# A minibinder against the acidic loops of an immunity 22 family protein

A surface that mixes carboxylates with exposed hydrophobic side chains sets a binder two tasks at once. It has to cover the greasy groups while leaving the nearby charges either solvated or paired. The site described here, a set of loops on an immunity 22 family protein from Priestia koreensis, posed this problem for a helical minibinder of 67 residues.

Target sequence: MEKQGVVSIWLGTFASTQLLDEYTFISYDEEDDIKAPFFQDFRIDLLDVDDDFMEKEKIEKPSSSLSELLEGVSYDDIIVPQLNSTHLKRSYNTIILLYNYDYKERLRSVGNVDFIAAVHYK

Starting binder sequence: NSLLTEKEEADLDETEAAARAGMFSPRVERIIREIRRAQRNGEGVSPKLHFYLRLIMRRLRELRAQQ

This is the structural model for those sequences.
């Protein structure tokens, strides 16, 4: 659901930045209904999200450390300390952040992408 | 960018009426106003805004079906 000052955080594993871009892409010109793989997989209502407020990145060196994975995102000095008690069970090479969105769905994992947390960034 | 079709103009009219009736959130109301502004400017409506019009119409049909 749309919620100002909240960021929802996913971690994932992608072989390339191109595959991440394809996964997070939203098709606006399709004859069929919406093609938005990430948003469809996680049941995210696009009317609740401003996709200009998405941060996504594939990093070169996989990590199981949230502080390493989230280094350099907007508001990392506010976000990272809130996740100090969060323990990752595997390594990831990808971050996906949706700002001003509070993920409330029970579905937490699809393929190689896991929902981790929603935290305040303001 | 392309101007709204006749069908899309009718859809926009309908979403504006539903917004005045209080059927939508403030965010959806802002999107509807943005679409109207883009259409009035005559430079065309972006693919993103055409897409949002379709989503809002789907939301409206769902809301009406629940009544």
């Amino acid at each position: 659901m749309e919620k100002q000052g909240v960021v929802s955080i996913w971690l994932g594993t992608f072989a390339s930045t191109q595959l991440l871009d394809e996964y997070t892409f939203i098709s606006y010109d399709e004859e069929d209904d919406i093609k938005a793989p990430f948003f469809q997989d996680f049941r995210i209502d696009l009317l609740d999200v401003d996709d200009d407020f998405m941060e996504k990145e594939k990093i070169e060196k996989p990590s199981s450390s949230l502080s390493e994975l989230l280094e350099g995102v907007s508001y990392d000095d506010i976000i990272v300390p809130q996740l100090n008690s969060t323990h990752l069970k595997r390594s990831y090479n990808t971050i996906i952040l949706l700002y001003n969105y509070d993920y409330k769905e029970r579905l937490r994992s699809v393929g190689n992408v896991d929902f981790i947390a929603a935290v305040h960034y303001k | 960018n392309s101007l709204l079709t006749e069908k899309e103009e009718a859809d926009l009219d309908e979403t504006e009426a539903a917004a005045r009736a209080g059927m939508f959130s403030p965010r959806v109301e802002r999107i509807i106003r943005e679409i109207r502004r883009a259409q009035r400017n005559g430079e065309g409506v972006s693919p993103k805004l055409h897409f949002y019009l379709r989503l809002i119409m789907r939301r409206l049909r769902e809301l009406r079906a629940q009544q």

The structures and all effects on binding were computed by a model, and none was measured.

In the starting design, the binder's helix 3 laid Phe51, Tyr52, Leu55 and Ile56 against a hydrophobic patch made of the target's Tyr28, Ile34, Leu46 and Leu47. The binder's Lys48 and Arg59 met aspartates on either side, and Arg27 reached the target from helix 2. Each variant was built on the best design so far, called the current lead, and compared with it. All replacements were in the binder.

## Helix 3 and the hydrophobic patch

The first variant combined F51K and Y52R, and it was a poorer predicted binder than the starting design. The binder's Phe51 had rested against the target's Tyr28, Ile34 and Leu46, and its Tyr52 against Leu47. With both rings gone, the model could not place the binder reliably. Positive charge might seem to suit an acidic target, but these positions faced its nonpolar part, where a charge would probably lose water without gaining a partner.

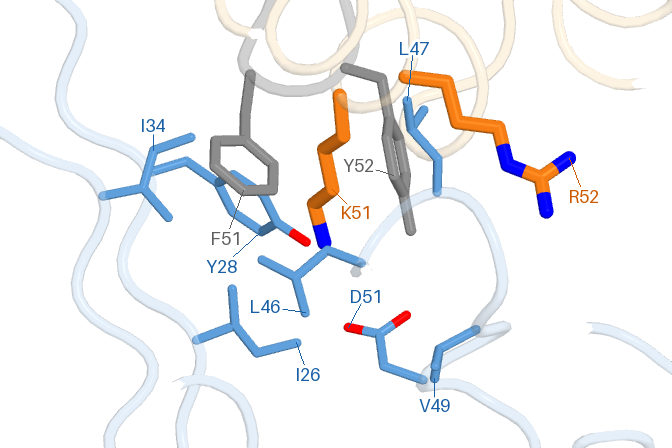
F51K and Y52R near the target's Tyr28, Ile34, Leu46 and Leu47, with old side chains in gray, new ones in orange and target residues in blue. Dashes in these pictures mark polar contacts in a single prediction; a bond that most other predictions lack is treated as absent in the text.

R54H left predicted binding essentially unchanged and was not kept. The binder's Arg54 had only grazed the target's Tyr28, and histidine made no consistent contact, so there was apparently little to lose.

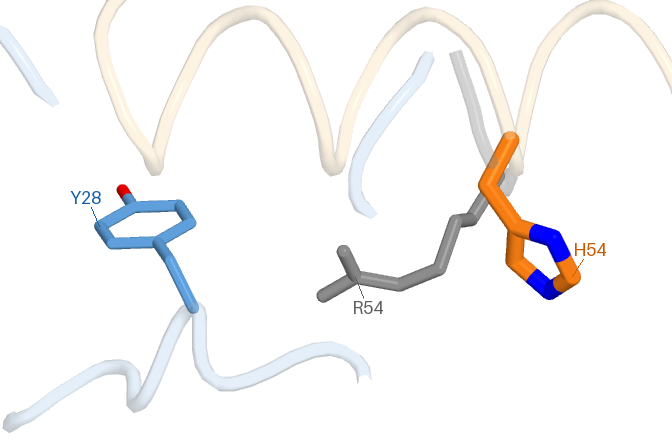
R54H beside the target's Tyr28.

## Helix 2 and the aspartate cluster

With R27L, the modelled interface neither improved nor deteriorated, and the starting design remained the current lead. The binder's Arg27 had lain against the target's Glu2 and Asp50 and hydrogen-bonded to the backbone of Leu47 and Val49. Leucine gave up those bonds but nestled against Glu2, Asp48 and Val49. Nonpolar contact could apparently stand in for the arginine's polar interactions.

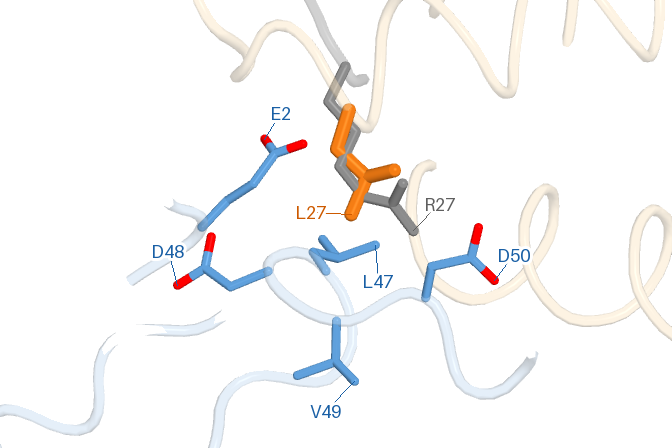
R27L with the target's Glu2 and the stretch from Leu47 to Asp50.

Together, R27E and K48F were predicted to destabilize the complex. The binder's Lys48 had leaned on the target's Tyr28 and formed salt bridges with Asp50, Asp51 and Asp52, which phenylalanine cannot do. Glutamate at position 27 also brought negative charge to an acidic neighbourhood. No dependable bound arrangement emerged, and either replacement could have been responsible.

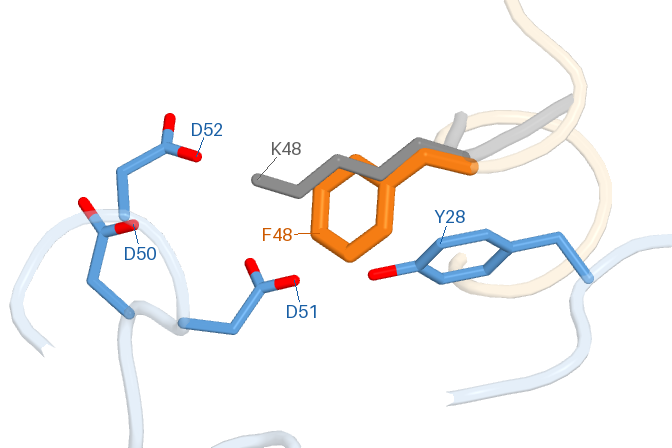
K48F, laid onto the earlier design's pose, with the target's Tyr28, Asp50, Asp51 and Asp52.

A variant carrying R27K and K48G was less likely to bind, by the model, and its position on the target was uncertain. Lysine preserved the charge at binder position 27, though with less capacity for hydrogen bonding. Glycine removed the side chain that had met the target's aspartates, and it also tends to loosen helices. Since position 27 had tolerated leucine, the loss of Lys48 seemed the likelier cause.

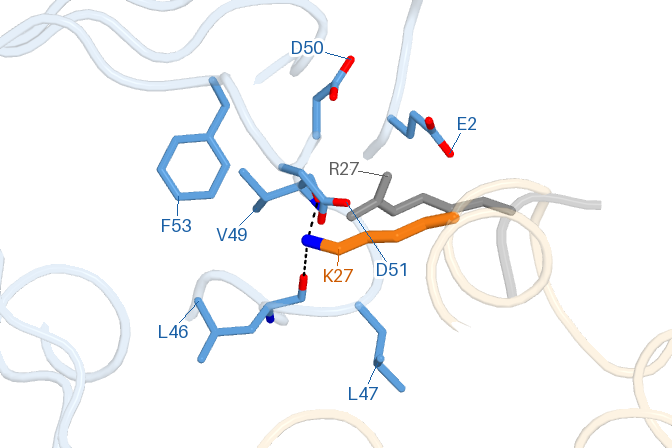
R27K near the target's Glu2, Leu47, Val49 and Asp50.

The pairing of R27Y with F51W was predicted to diminish binding. Tyrosine removed the binder arginine's hydrogen bonds to the target backbone, while tryptophan put a larger ring where Phe51 had fitted against the target's Tyr28, Ile34 and Leu46. The model settled on no clear binding mode, so crowding by the indole was only one possible explanation.

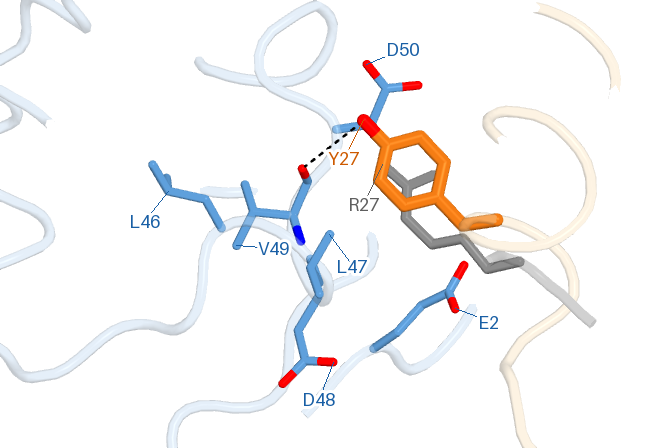
R27Y beside the target's Glu2 and the stretch from Leu46 to Asp50.

The modelled interface deteriorated with R27D and K48L, and the binder again lacked a well-defined placement. Leucine could in principle cover the target's Tyr28, as the lysine's carbon chain had, but it offered nothing to the aspartates. Aspartate at binder position 27 probably added repulsion from the target's Glu2 and Asp50.

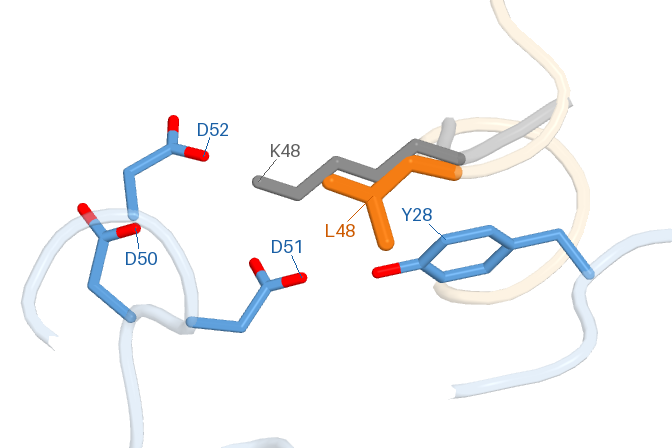
K48L, laid onto the earlier design's pose, near the target's Tyr28 and Asp50 to Asp52.

R27Y combined with Y52L gave a better predicted binder, which became the current lead. The binder's Tyr27 lay along the target's Leu47, Val49 and Asp50, a broad ring in place of the arginine and its backbone hydrogen bonds. Leu52 only brushed the target's Leu47, where Tyr52 had made fuller contact. Elsewhere in the binder, Ser25 gained a hydrogen bond to the target's Glu2 and Val28 came against Leu47, suggesting that helix 2 had seated more closely.

Neither replacement could be credited alone. The result did show that Tyr27 was acceptable in this setting, which cast more suspicion on tryptophan in the earlier pairing with F51W.

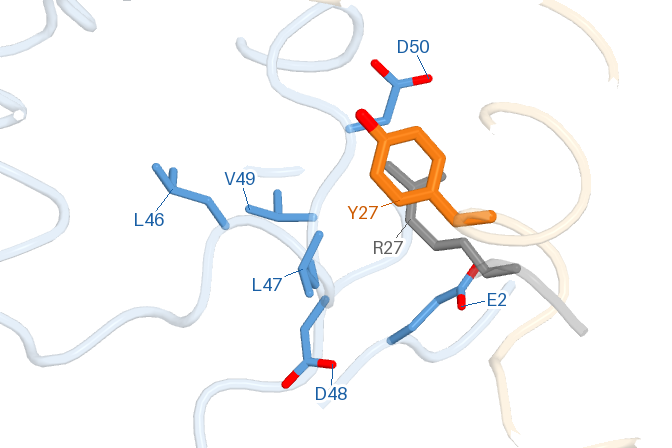
R27Y with the target's Glu2, Leu47, Val49 and Asp50.

## Around the target's Leu47

V28K and F51L made the binder far less likely to bind, by the model. The binder's Val28 had been touching the target's Leu47, and lysine put a long, charged side chain at that nonpolar contact. Leucine at position 51 remained hydrophobic but lacked the flat ring that had spanned the target's Tyr28, Ile34 and Leu46. The prediction yielded no trustworthy complex in which to separate the two effects.

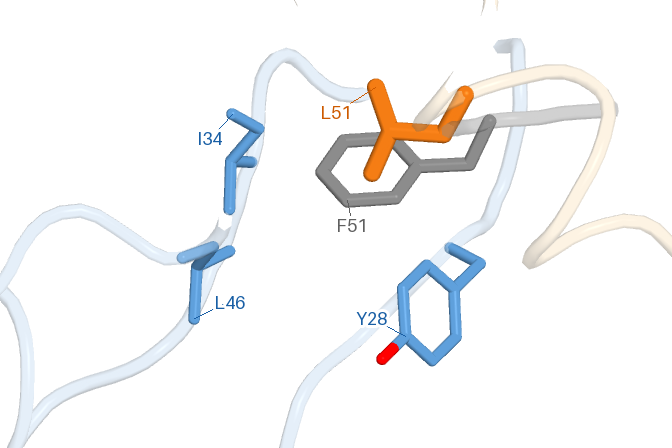
F51L facing the target's Tyr28, Ile34 and Leu46.

On its own, V28Y was predicted to diminish binding sharply, and the binder lost its defined position. This variant isolated binder position 28. The likely reading was that the space beside the target's Leu47 accommodated a compact valine but not a bulky ring, which would also fit the result with lysine.

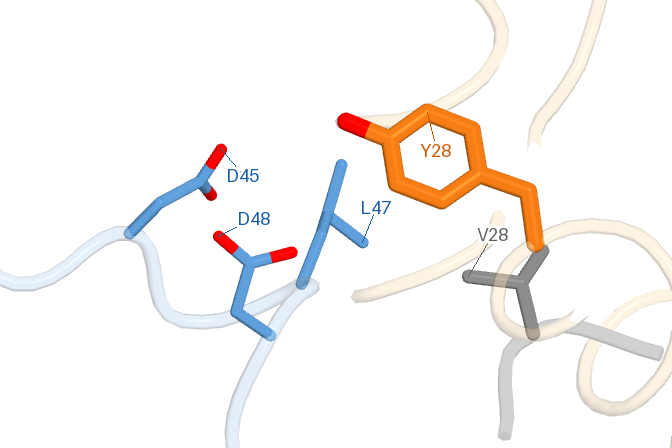
V28Y near the target's Asp45, Leu47 and Asp48.

The triple replacement Y27V, R58D and R59E produced a much poorer predicted binder, with no reliable docking. Valine had less reach than the binder's Tyr27 across the target's Leu47, Val49 and Asp50. Arg59 had formed a salt bridge with the target's Asp45 and touched Leu47, so glutamate would have turned attraction into repulsion. Arg58 had no regular partner, but aspartate there added further negative charge near an acidic surface.

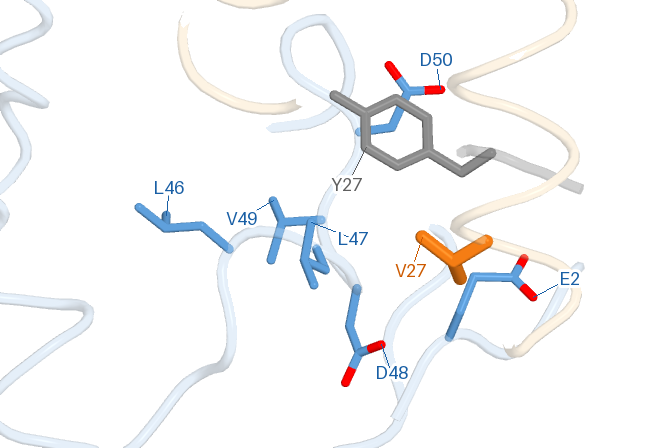
Y27V near the target's Leu47, Val49 and Asp50.

F51Y and I56S were predicted to stabilize the complex, and both were carried into the current lead. The binder's Tyr51 kept the ring contacts with the target's Tyr28 and Ile34 but no longer reached Leu46. Ser56 made only a glancing contact with Leu47, which isoleucine had pressed against. Meanwhile the binder's Phe24 came onto Leu47, Ser25 hydrogen-bonded to that residue's backbone, and Pro26 met the target's Glu2. Both edited positions lost contact, so the benefit may have come from a shift that brought the start of helix 2 closer.

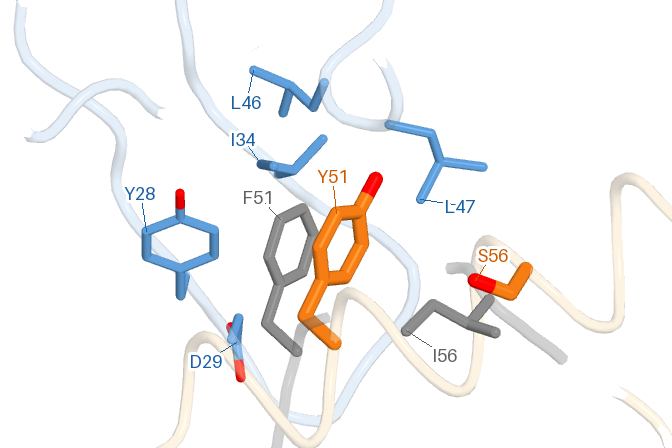
F51Y and I56S with the target's Tyr28, Ile34, Leu46 and Leu47.

## The polar rim and neighbouring positions

With P26D, R37E and A38K, the modelled interface improved, and this variant became the current lead. Where the binder's Pro26 had simply touched the target's Glu2, Asp26 made a backbone hydrogen bond to it, at the cost of bringing like charges close. Unlike proline, aspartate has a backbone NH to donate, and it generally suits the start of a helix.

Binder positions 37 and 38 had no lasting target contact before or after. The binder's Ser25 drew against Glu2, Arg30 moved its salt bridge from Glu2 to the target's Asp50, and Phe24 left Leu47. The new hydrogen bond was a plausible contributor, but no variant tested P26D alone.

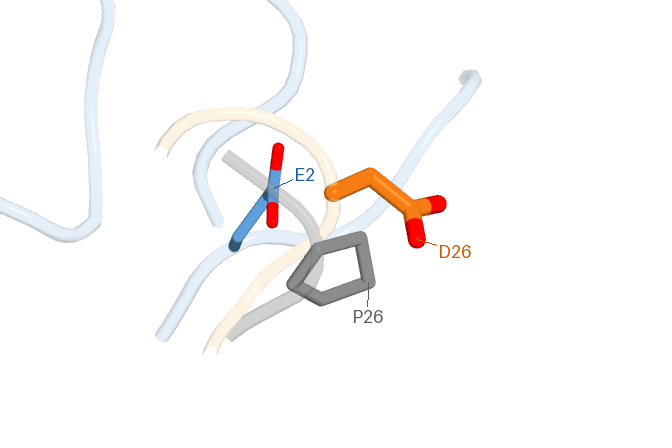
P26D beside the target's Glu2.

V28H with K48R was predicted to destabilize the complex severely, leaving the binding mode unresolved. Histidine was another bulky substitute for the binder's Val28 next to the target's Leu47. Arginine kept the charge that Lys48 had offered to Asp50, Asp51 and Asp52, though in a different shape. Given the result with V28Y, histidine might have accounted for the whole loss, so arginine's suitability remained open.

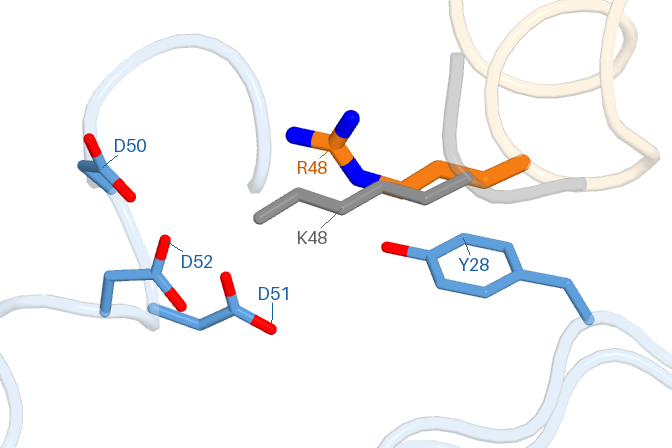
K48R with the target's Tyr28, Asp50, Asp51 and Asp52.

The modelled interface deteriorated greatly under R30L and L55I, and no convincing complex was found. Leucine could not maintain the salt bridge between the binder's Arg30 and the target's Asp50. Isoleucine branches closer to the backbone than leucine does, and it may have disturbed the fit of binder position 55 against the target's Leu47.

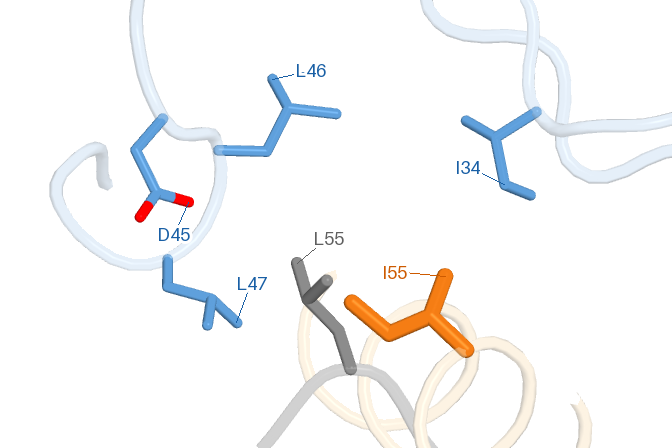
L55I near the target's Ile34, Asp45, Leu46 and Leu47.

The single replacement A10E was predicted to boost binding and joined the current lead. Binder position 10 lay in helix 1, and neither alanine nor glutamate engaged the target. The binder's Arg30 regained its salt bridge with the target's Glu2 while keeping Asp50. The contacts did not explain how the replacement led to this, and any effect was presumably indirect.

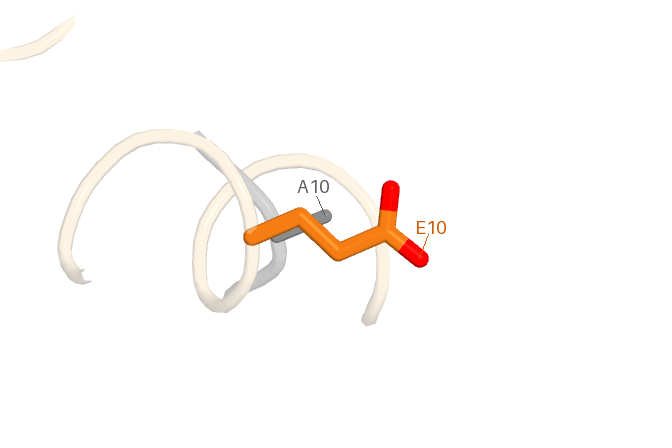
A10E, with no target residue close enough to be drawn.

D26E together with Y27R was predicted to weaken binding greatly. The binder's Arg27 formed a salt bridge with the target's Asp50, lay against Val49 and Asp50, and hydrogen-bonded to the backbone of Leu46 and Val49. However, Tyr27's contact with Leu47 disappeared, as did the backbone hydrogen bonds from binder positions 26 and 27 to Glu2. Glu26 found no stable partner, and Ser25 lost its contact with Glu2 and its bond to the Leu47 backbone. The arginine's new interactions apparently could not make up for the disruption at the start of helix 2.

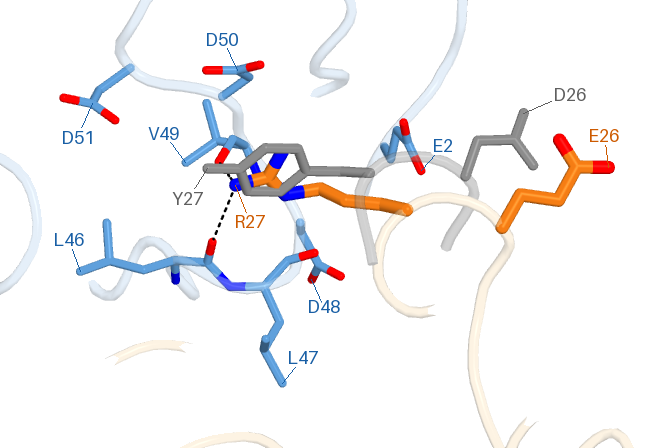
Y27R and D26E with the target's Glu2 and the stretch from Leu46 to Asp51.

## The interface as a whole

The best design overall was the variant that added A10E. It carried A10E, P26D, R27Y, R37E, A38K, F51Y, Y52L and I56S, and it was a far better predicted binder than the starting design, with a confidently modelled interface.

Final binder sequence: NSLLTEKEEEDLDETEAAARAGMFSDYVERIIREIREKQRNGEGVSPKLHYLLRLSMRRLRELRAQQ

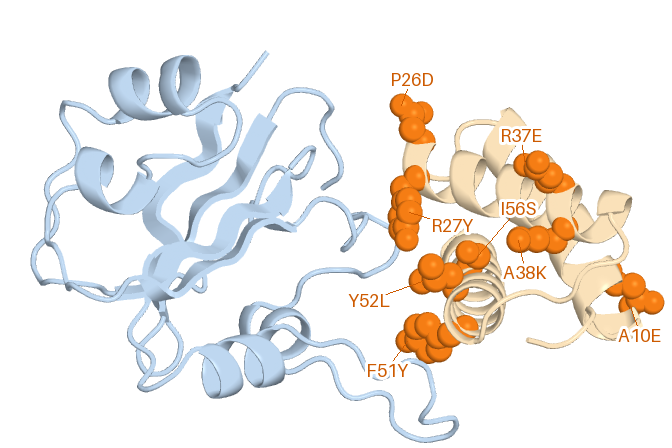
The whole final complex, with the target in pale blue, the binder in pale orange and the side chains that differ from the start as orange spheres.

The predictions favored a close, largely nonpolar fit around the target's Leu47, supplied by the binder's Tyr27, a compact Val28, Leu55 and the chain of Arg59. Beside it, they favored phenylalanine or tyrosine at binder position 51 against the target's Tyr28 and Ile34, with the binder's Pro47 also touching Tyr28 and Leu52 meeting Leu46.

Around this core, the preferred designs placed positive charges where carboxylates could meet them: the binder's Lys48 at the target's Asp50 to Asp52, Arg59 at Asp45, and Arg30 between Glu2 and Asp50. The binder's Ser25 and the backbone of Asp26 and Tyr27 held the target's Glu2 through hydrogen bonds, with Ser25 also bonding to the Leu47 backbone.

The clearest thing to avoid, by the model, was a bulky ring at binder position 28. Variants also fared worse when they put charge on the hydrophobic patch, made position 27 acidic, altered Lys48, Arg30 or Arg59, or loosened the start of helix 2, although that evidence came from combined replacements.